Minibinder mutations against a DUF1844 domain-containing protein from Anaerolineae

Target sequence: MPSEGTEPTAIDIEGRKRLAAEMVLRSGGLTPNLEDEEAEAVLDWGLAQAEACALATRGIADEEEARAAIEEGVKRIRRAMKLVNELVGERDLLSDGEMVERLLRLISLVAGMPAAQAAK

Starting binder, 89 residues: SVMKEIEKKFDKIEEKLEELLEAAEKGDPSALGFIIIYSLQLDLIKIAIEQIYDKEIRSIILKQWEKLHNLLQEIIEKYIEVQKEKEEQ

The two are predicted to dock like this:
């Protein structure tokens, strides 16, 4: 009973979740200056976001396309986290006008997420 | 002005959430991932809004945020409704 040319199989969502988690973990820098307890909470949040990025690729059959979408998602997560951490950490150094400009950067990053294109 | 730019960006997010609602209504398999992403990203935005000292400025921006939060709750409810229908069939 030979197994002739097997068609590409269903989406390996668990593999995509592992890929996304590895991207977050290997990137470093999510928690470079935080206490162990704070670092653990921020890491957990980042991993939840990475898992969601993988789940968002369930409509993408092509593995290279899915990998690219996950990479972009993780990159946006890191940037969003960096903006928030900087804003919170510099709160006492900034005027409200400067805080609003920092907030605009964060909102713009979220507004630029590919959800519109992925939701076809 | 910066406040006007913020409104424009919130409007852009709203547009994407409306598309996500449509995806959830259709049972799109990617919808859950996007729902979680937007939920967590909106939480980050709220944390940032809360750092603004001026109560009037903070309140104006928070009202815009609340509109998006409410829309996301509608999307979540729709997602759950569609999943229940699938399980019953």
């Amino acid at each position: 009973m030979p197994s002739e040319g097997t068609e590409p199989t269903a989406i390996d969502i668990e593999g995509r979740k592992r890929l996304a988690a590895e991207m977050v973990l290997r990137s470093g820098g999510l928690t470079p200056n935080l206490e162990d307890e704070e670092a653990e909470a921020v890491l957990d949040w980042g991993l939840a976001q990475a898992e969601a990025c993988a789940l968002a690729t369930r409509g993408i059959a092509d593995e290279e396309e899915a990998r690219a979408a996950i990479e972009e998602g993780v990159k946006r997560i890191r940037r969003a986290m960096k903006l928030v951490n900087e804003l919170v950490g510099e709160r006492d150094l900034l005027s409200d006008g400067e805080m609003v400009e920092r907030l605009l950067r964060l909102i713009s990053l979220v507004a630029g997420m590919p959800a519109a294109q992925a939701a076809k | 002005s910066v406040m006007k730019e913020i409104e424009k960006k919130f409007d852009k997010i709203e547009e994407k959430l409306e598309e996500l609602l449509e995806a959830a209504e259709k049972g799109d398999p990617s919808a859950l991932g996007f729902i979680i992403i937007y939920s967590l990203q909106l939480d980050l935005i709220k944390i940032a809004i809360e750092q603004i000292y001026d109560k009037e400025i903070r309140s104006i921006i928070l009202k815009q945020w609340e509109k998006l939060h409410n829309l996301l709750q509608e999307i979540i409810e729709k997602y759950i409704e569609v999943q229940k229908e699938k399980e019953e069939q």

The site was a largely hydrophobic, helical surface of the target, including Trp45, Gln49 and Ala52 on one helix, Val84 and Leu87 on another, and the stretch from Asp96 to the loop around Met113. The binder covered it mainly with its first two helices. All structures were computed, and each change in binding reflects a model's assessment of the interface rather than a measurement. Each candidate was built on and compared with the template, the best design up to that point.

Proline in place of binder Val2 made no real difference to predicted binding. Valine had lain against target Val100, Glu101 and Leu104, whereas proline reached only Glu101, suggesting that little depended on this end of the first helix.

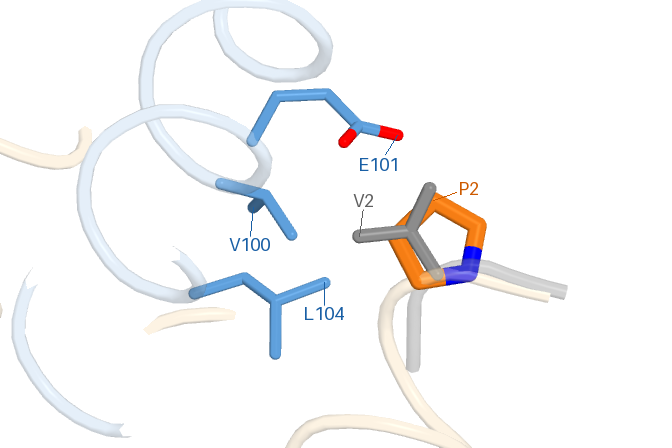
Proline in place of Val2 near target Val100, Glu101 and Leu104, with the old side chain gray, the new one orange and target residues blue. Dashes in these pictures mark polar contacts in a single prediction; some don't hold up in repeat predictions, and the text doesn't count them.

Isoleucine in place of Val2 was predicted to be tolerated. The slightly longer side chain met the same target residues as valine, with no evident benefit.

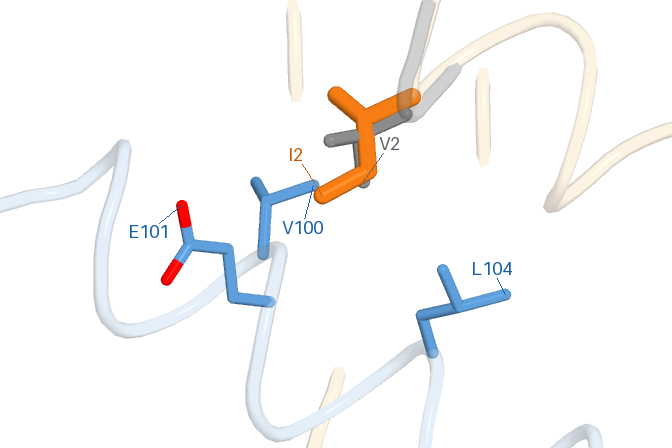
Isoleucine in place of Val2, with target Val100, Glu101 and Leu104.

A candidate with tyrosine in place of both Phe10 and Lys12, arginine in place of Ile13 and histidine in place of Lys16 came out far behind in the prediction. The binder shifted, Tyr12 lost target Ala111, and His16 lacked lysine's hydrogen bonds to the target backbone. Arg13 only grazed target Val110 and Ala111, a nonpolar patch that probably suited isoleucine better, though no mutation was isolated.

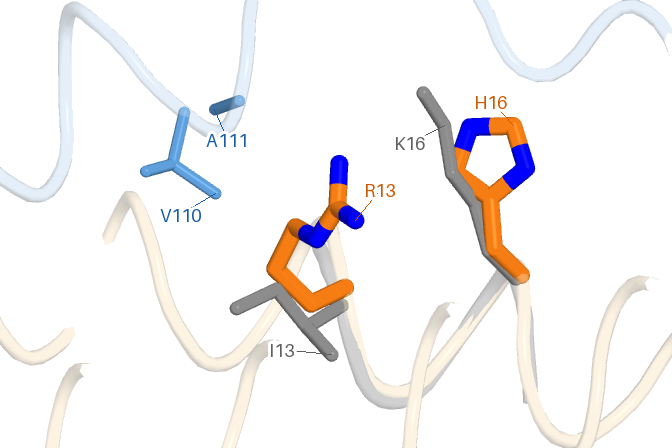
Arginine in place of Ile13 and histidine in place of Lys16 near target Val110 and Ala111, with the old binder laid onto the new pose.

Aspartate in place of Glu19, phenylalanine in place of Leu32, leucine in place of Gly33 and threonine in place of Ile61 together gave a much poorer predicted binder. Glycine had sat lightly by target Ala52, Leu55 and Ala56, while leucine met Glu51 instead, and Thr61 kept little of isoleucine's contact with target Leu103. Added bulk and lost hydrophobic surface may both have mattered.

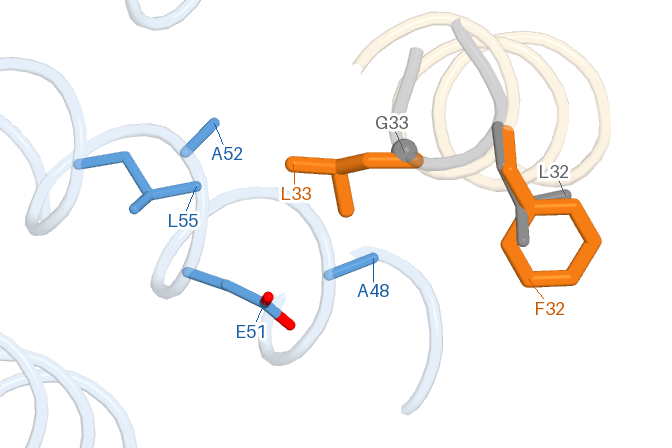
Leucine in place of Gly33 and phenylalanine in place of Leu32 near target Ala48, Glu51, Ala52 and Leu55, with the old binder laid onto the new pose.

With isoleucine in place of Leu40, in the second helix, the prediction stayed about level. The side chain still rested on target Ala48 and Gln49 but left Trp45, so that contact appeared dispensable.

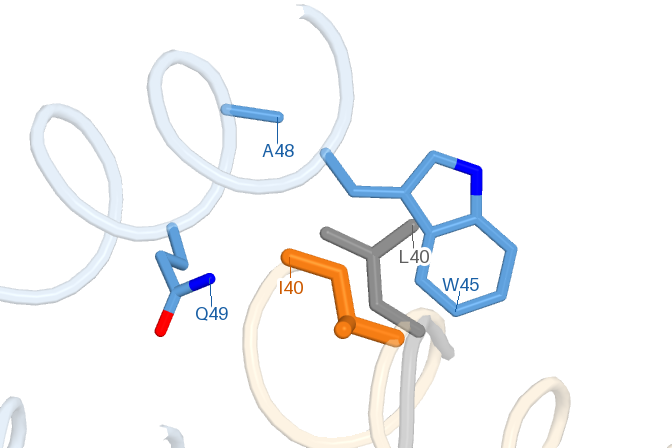
Isoleucine in place of Leu40, with target Trp45, Ala48 and Gln49.

Phenylalanine in place of Met3, tyrosine in place of Glu19, proline in place of Glu50 and leucine in place of Ile61 were jointly predicted to be very damaging. Leu61 still met target Leu103, but the other mutated positions lost their faint contacts and the binder moved. Proline, which cannot donate a backbone hydrogen bond, may have disturbed the end of the second helix.

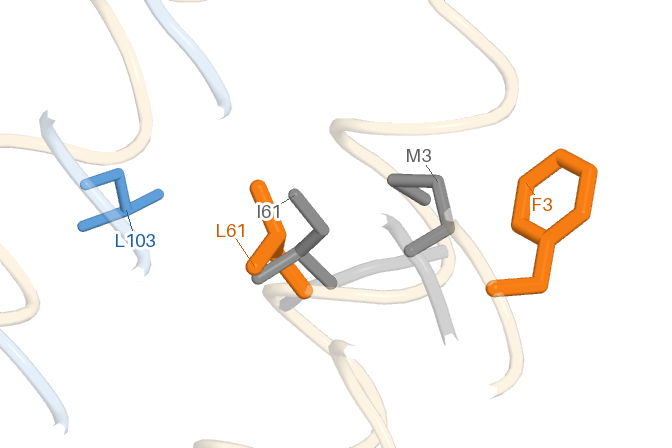
Leucine in place of Ile61 and phenylalanine in place of Met3, with target Leu103 and the old binder laid onto the new pose.

Glycine in place of Leu40 came out ahead in the prediction. It gave up most of leucine's contact with target Trp45, Ala48 and Gln49, but the backbone of binder Ile36 gained a hydrogen bond to target Gln49, and binder Tyr38 gained one to the backbone of target Met113. Removing the side chain probably let the helix settle closer, which the equally bulky isoleucine would not have allowed. This candidate became the template.

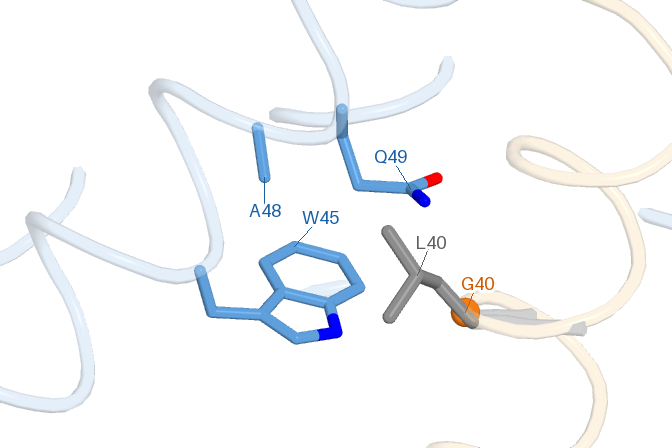
Glycine in place of Leu40, with target Trp45, Ala48 and Gln49.

Valine in place of Ile6, leucine in place of both Lys16 and Gln41, and glutamate in place of Tyr53 made a better predicted binder. Leu41 exchanged glutamine's hydrogen bond to target Gln49 for contact with Trp45, and Leu16 lay against target Ala111 and Ala115 without lysine's hydrogen bonds. Val6 lost target Ile107, and Glu53 shed most of tyrosine's contacts while sitting near the like-charged target Asp96. The leucines' nonpolar contacts may have outweighed these losses, but the credit could not be divided. All four mutations joined Gly40 in the new template.

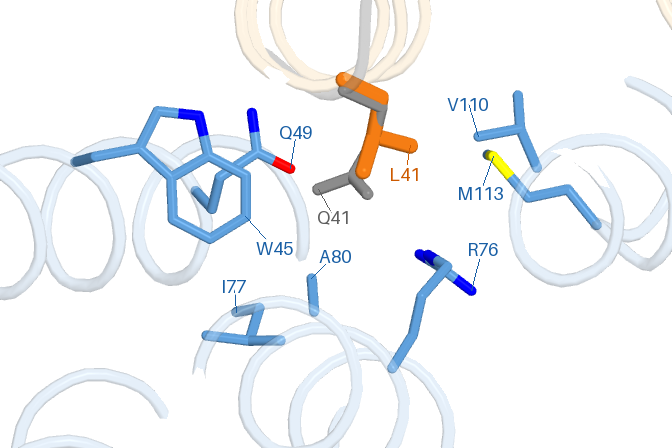
Leucine in place of Gln41, with target Trp45, Gln49, Arg76, Ile77, Ala80, Val110 and Met113.

Lysine in place of both Leu16 and Glu19, asparagine in place of Asp28 and tyrosine in place of Leu41 left predicted binding essentially unchanged. Tyr41 reached further, hydrogen bonding to the target backbone at Arg76 and Ile77. Lys16 recovered its earlier hydrogen bonds, and Asn28 bonded to the backbone of target Gln117. The extra bonds brought no net gain, perhaps because burying polar groups has its own cost.

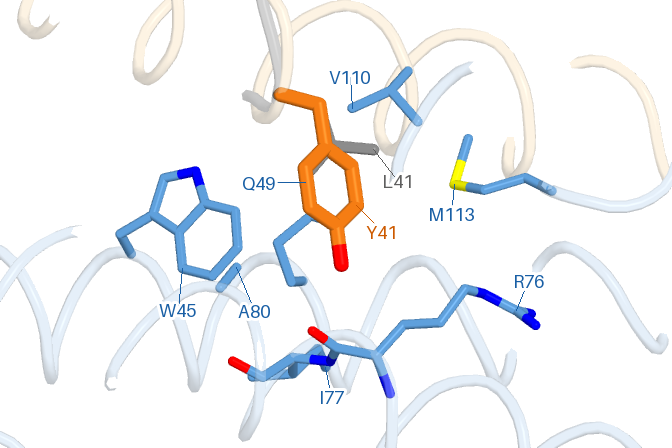
Tyrosine in place of Leu41, with target Trp45, Gln49, Arg76, Ile77, Ala80, Val110 and Met113.

Leucine in place of binder Ala48 was predicted to be severely damaging. Alanine had touched target Leu87, and leucine added Val84, Leu103 and Leu106, but binder Lys9 and Lys12 lost target Ala111. The larger side chain probably acted as a wedge, despite its hydrophobic surroundings.

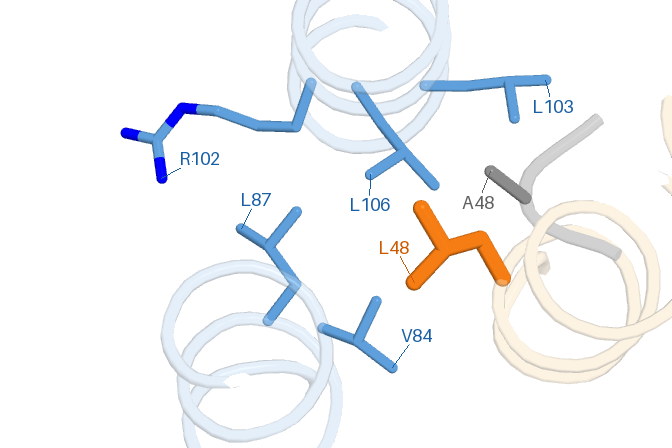
Leucine in place of binder Ala48, with target Val84, Leu87, Arg102, Leu103 and Leu106.

The candidate carrying isoleucine in place of Phe10, leucine in place of Lys12, methionine in place of Tyr38 and asparagine in place of Leu41 fell far behind in the prediction. Asn41 formed hydrogen bonds to target Trp45 and Gln49, but the binder shifted. Met38 lost target Val110 and Met113, Leu12 lost Ala111, and Ile10 scarcely reached Ile107. Removing two aromatic rings may have cost too much packing.

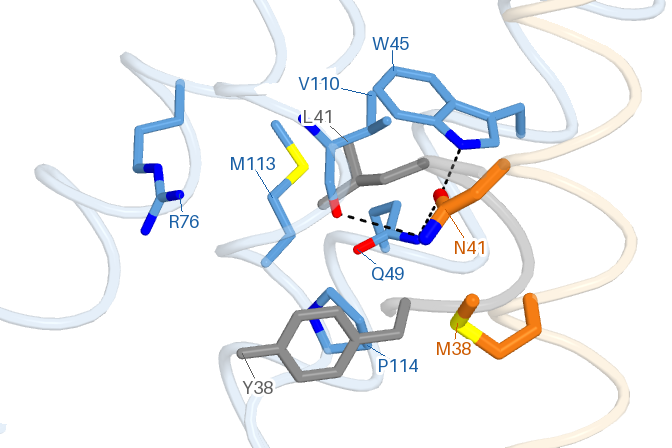
Asparagine in place of Leu41 and methionine in place of Tyr38, with target Trp45, Gln49, Arg76, Val110, Met113 and Pro114.

Glutamine in place of Glu53 was neutral in the prediction. It kept the loop's backbone hydrogen bond to target Asp96 and removed the like charge, so that repulsion seemed to matter little.

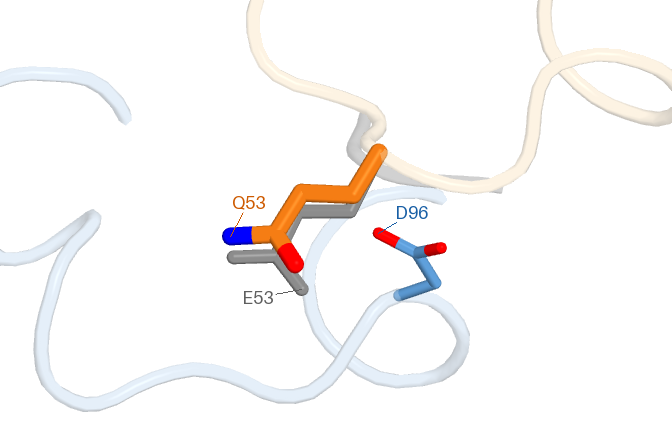
Glutamine in place of Glu53, with target Asp96.

Valine in place of Leu20 yielded a poorer predicted binder. The shorter side chain hardly reached target Ala116, on which leucine had rested, and binder Phe34 and Ile37 lost target Met113. Leucine's length probably helped hold this target loop against the binder.

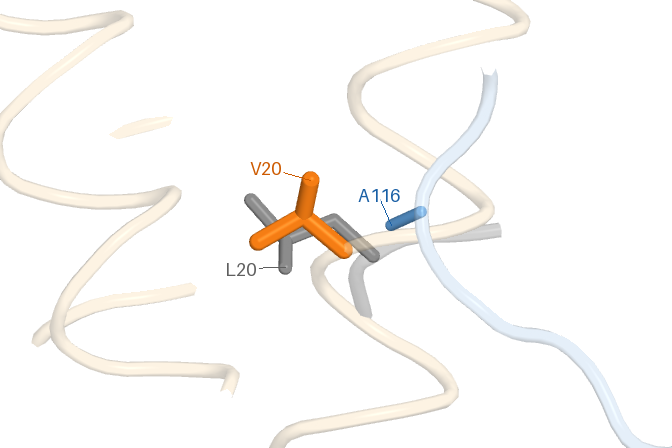
Valine in place of Leu20, with target Ala116.

Methionine in place of Tyr38, this time alone, came out far behind in the prediction. It made no lasting target contact where the ring had covered Val110 and Met113, and binder Lys9 and Ile13 lost target Ala111. A flexible hydrophobic chain apparently could not replace the broad ring.

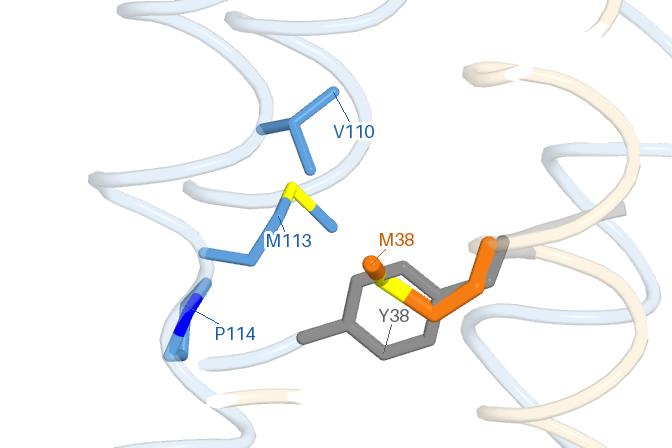
Methionine in place of Tyr38, with target Val110, Met113 and Pro114.

Phenylalanine in place of Met3, isoleucine in place of Glu19, arginine in place of Leu41 and valine in place of Ile57 produced a far poorer predicted binder. The model could not place it reliably, so its contacts offered no explanation. A charge where Leu41 had met target Trp45 and Val110 was one plausible cause.

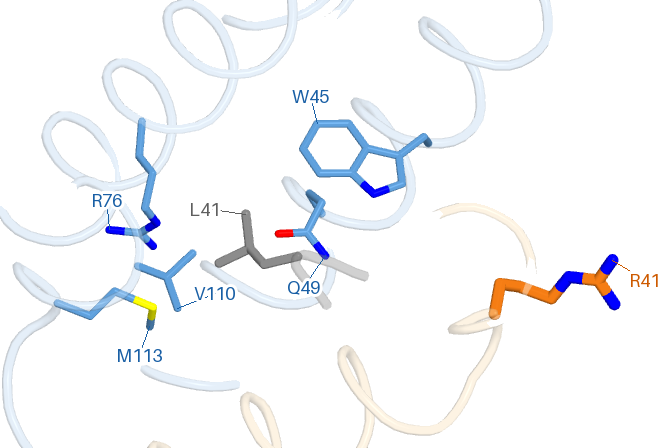
Arginine in place of Leu41 near target Trp45, Gln49, Arg76, Val110 and Met113, with the candidate laid onto the template's pose.

Tyrosine in place of Ile36 was predicted to be tolerated. It kept the backbone hydrogen bond to target Gln49 and the contact with Ala52, and also reached Leu55. There seemed to be room for a ring, but no reward.

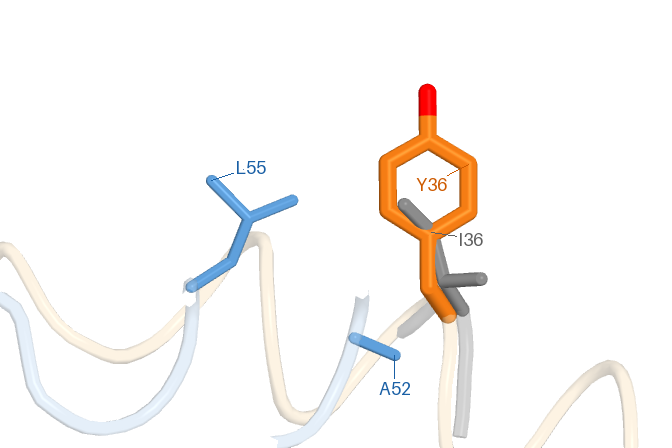
Tyrosine in place of Ile36, with target Ala52 and Leu55.

The prediction hardly moved with methionine in place of Lys26. Lysine had made no lasting contact and methionine merely brushed target Ala118, consistent with a peripheral position.

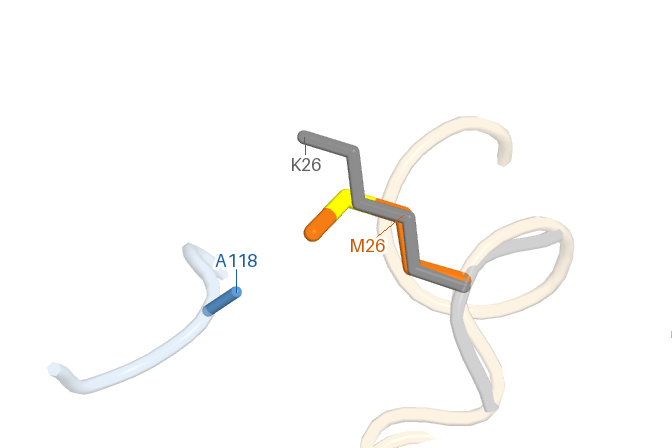
Methionine in place of Lys26, with target Ala118.

Phenylalanine in place of Ala23, arginine in place of Ser30, asparagine in place of Tyr38 and leucine in place of Ile57 were together predicted to be highly damaging. In a shifted pose, Phe23 met target Ala119, Leu57 met Val100, and Arg30 left Ala56. Asn38 hydrogen bonded to target Trp45 instead of covering Val110 and Met113. Given the methionine result, losing the ring was a likely contributor.

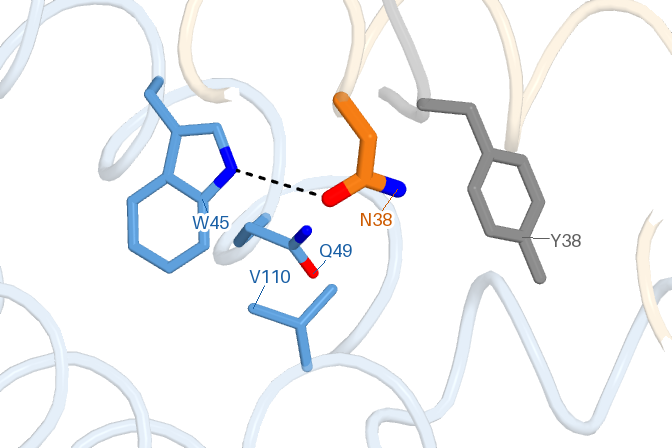
Asparagine in place of Tyr38 near target Trp45, Gln49 and Val110, with the old binder laid onto the new pose.

The best design overall carried Val6, Leu16, Gly40, Leu41 and Glu53. It was a far better predicted binder than the start, with a confidently modelled interface.

Final sequence: SVMKEVEKKFDKIEELLEELLEAAEKGDPSALGFIIIYSGLLDLIKIAIEQIEDKEIRSIILKQWEKLHNLLQEIIEKYIEVQKEKEEQ

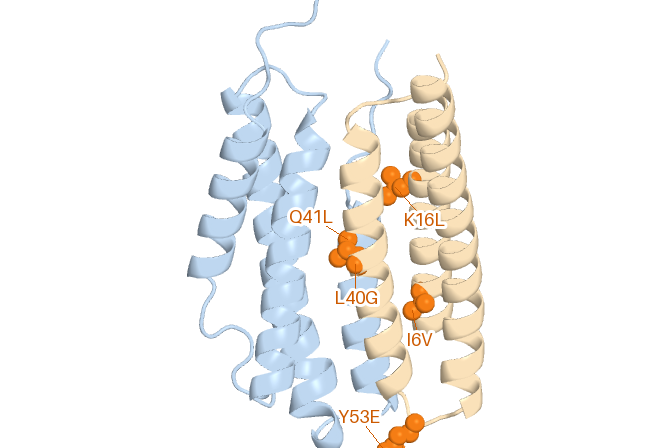
The final complex, with the target pale blue, the binder pale orange and side chains that differ from the start as orange spheres.

The predictions favored a close, mostly hydrophobic fit along the binder's second helix. They preferred glycine at binder position 40, whose backbone finally hydrogen bonded to target Trp45, and a small alanine at 48 against target Leu87. They also favored the Tyr38 ring over target Val110 and Met113, and the reach of Leu20 toward target Ala116. Leucine or tyrosine at 41 suited target Trp45 and Val110, although each was tested only alongside other mutations. Binder Phe10, Ile13, Phe34, Ile37 and Ile45 supplied further hydrophobic contacts, while positions 2, 26, 36 and 53 accepted substitutions.

The clearest things to avoid were bulk at binder position 48, loss of the ring at 38 and shortening at 20. Arginine at 13 or 41 and proline at 50 were suspect, but appeared only in combinations. Extra contacts or hydrogen bonds did not by themselves improve predicted binding.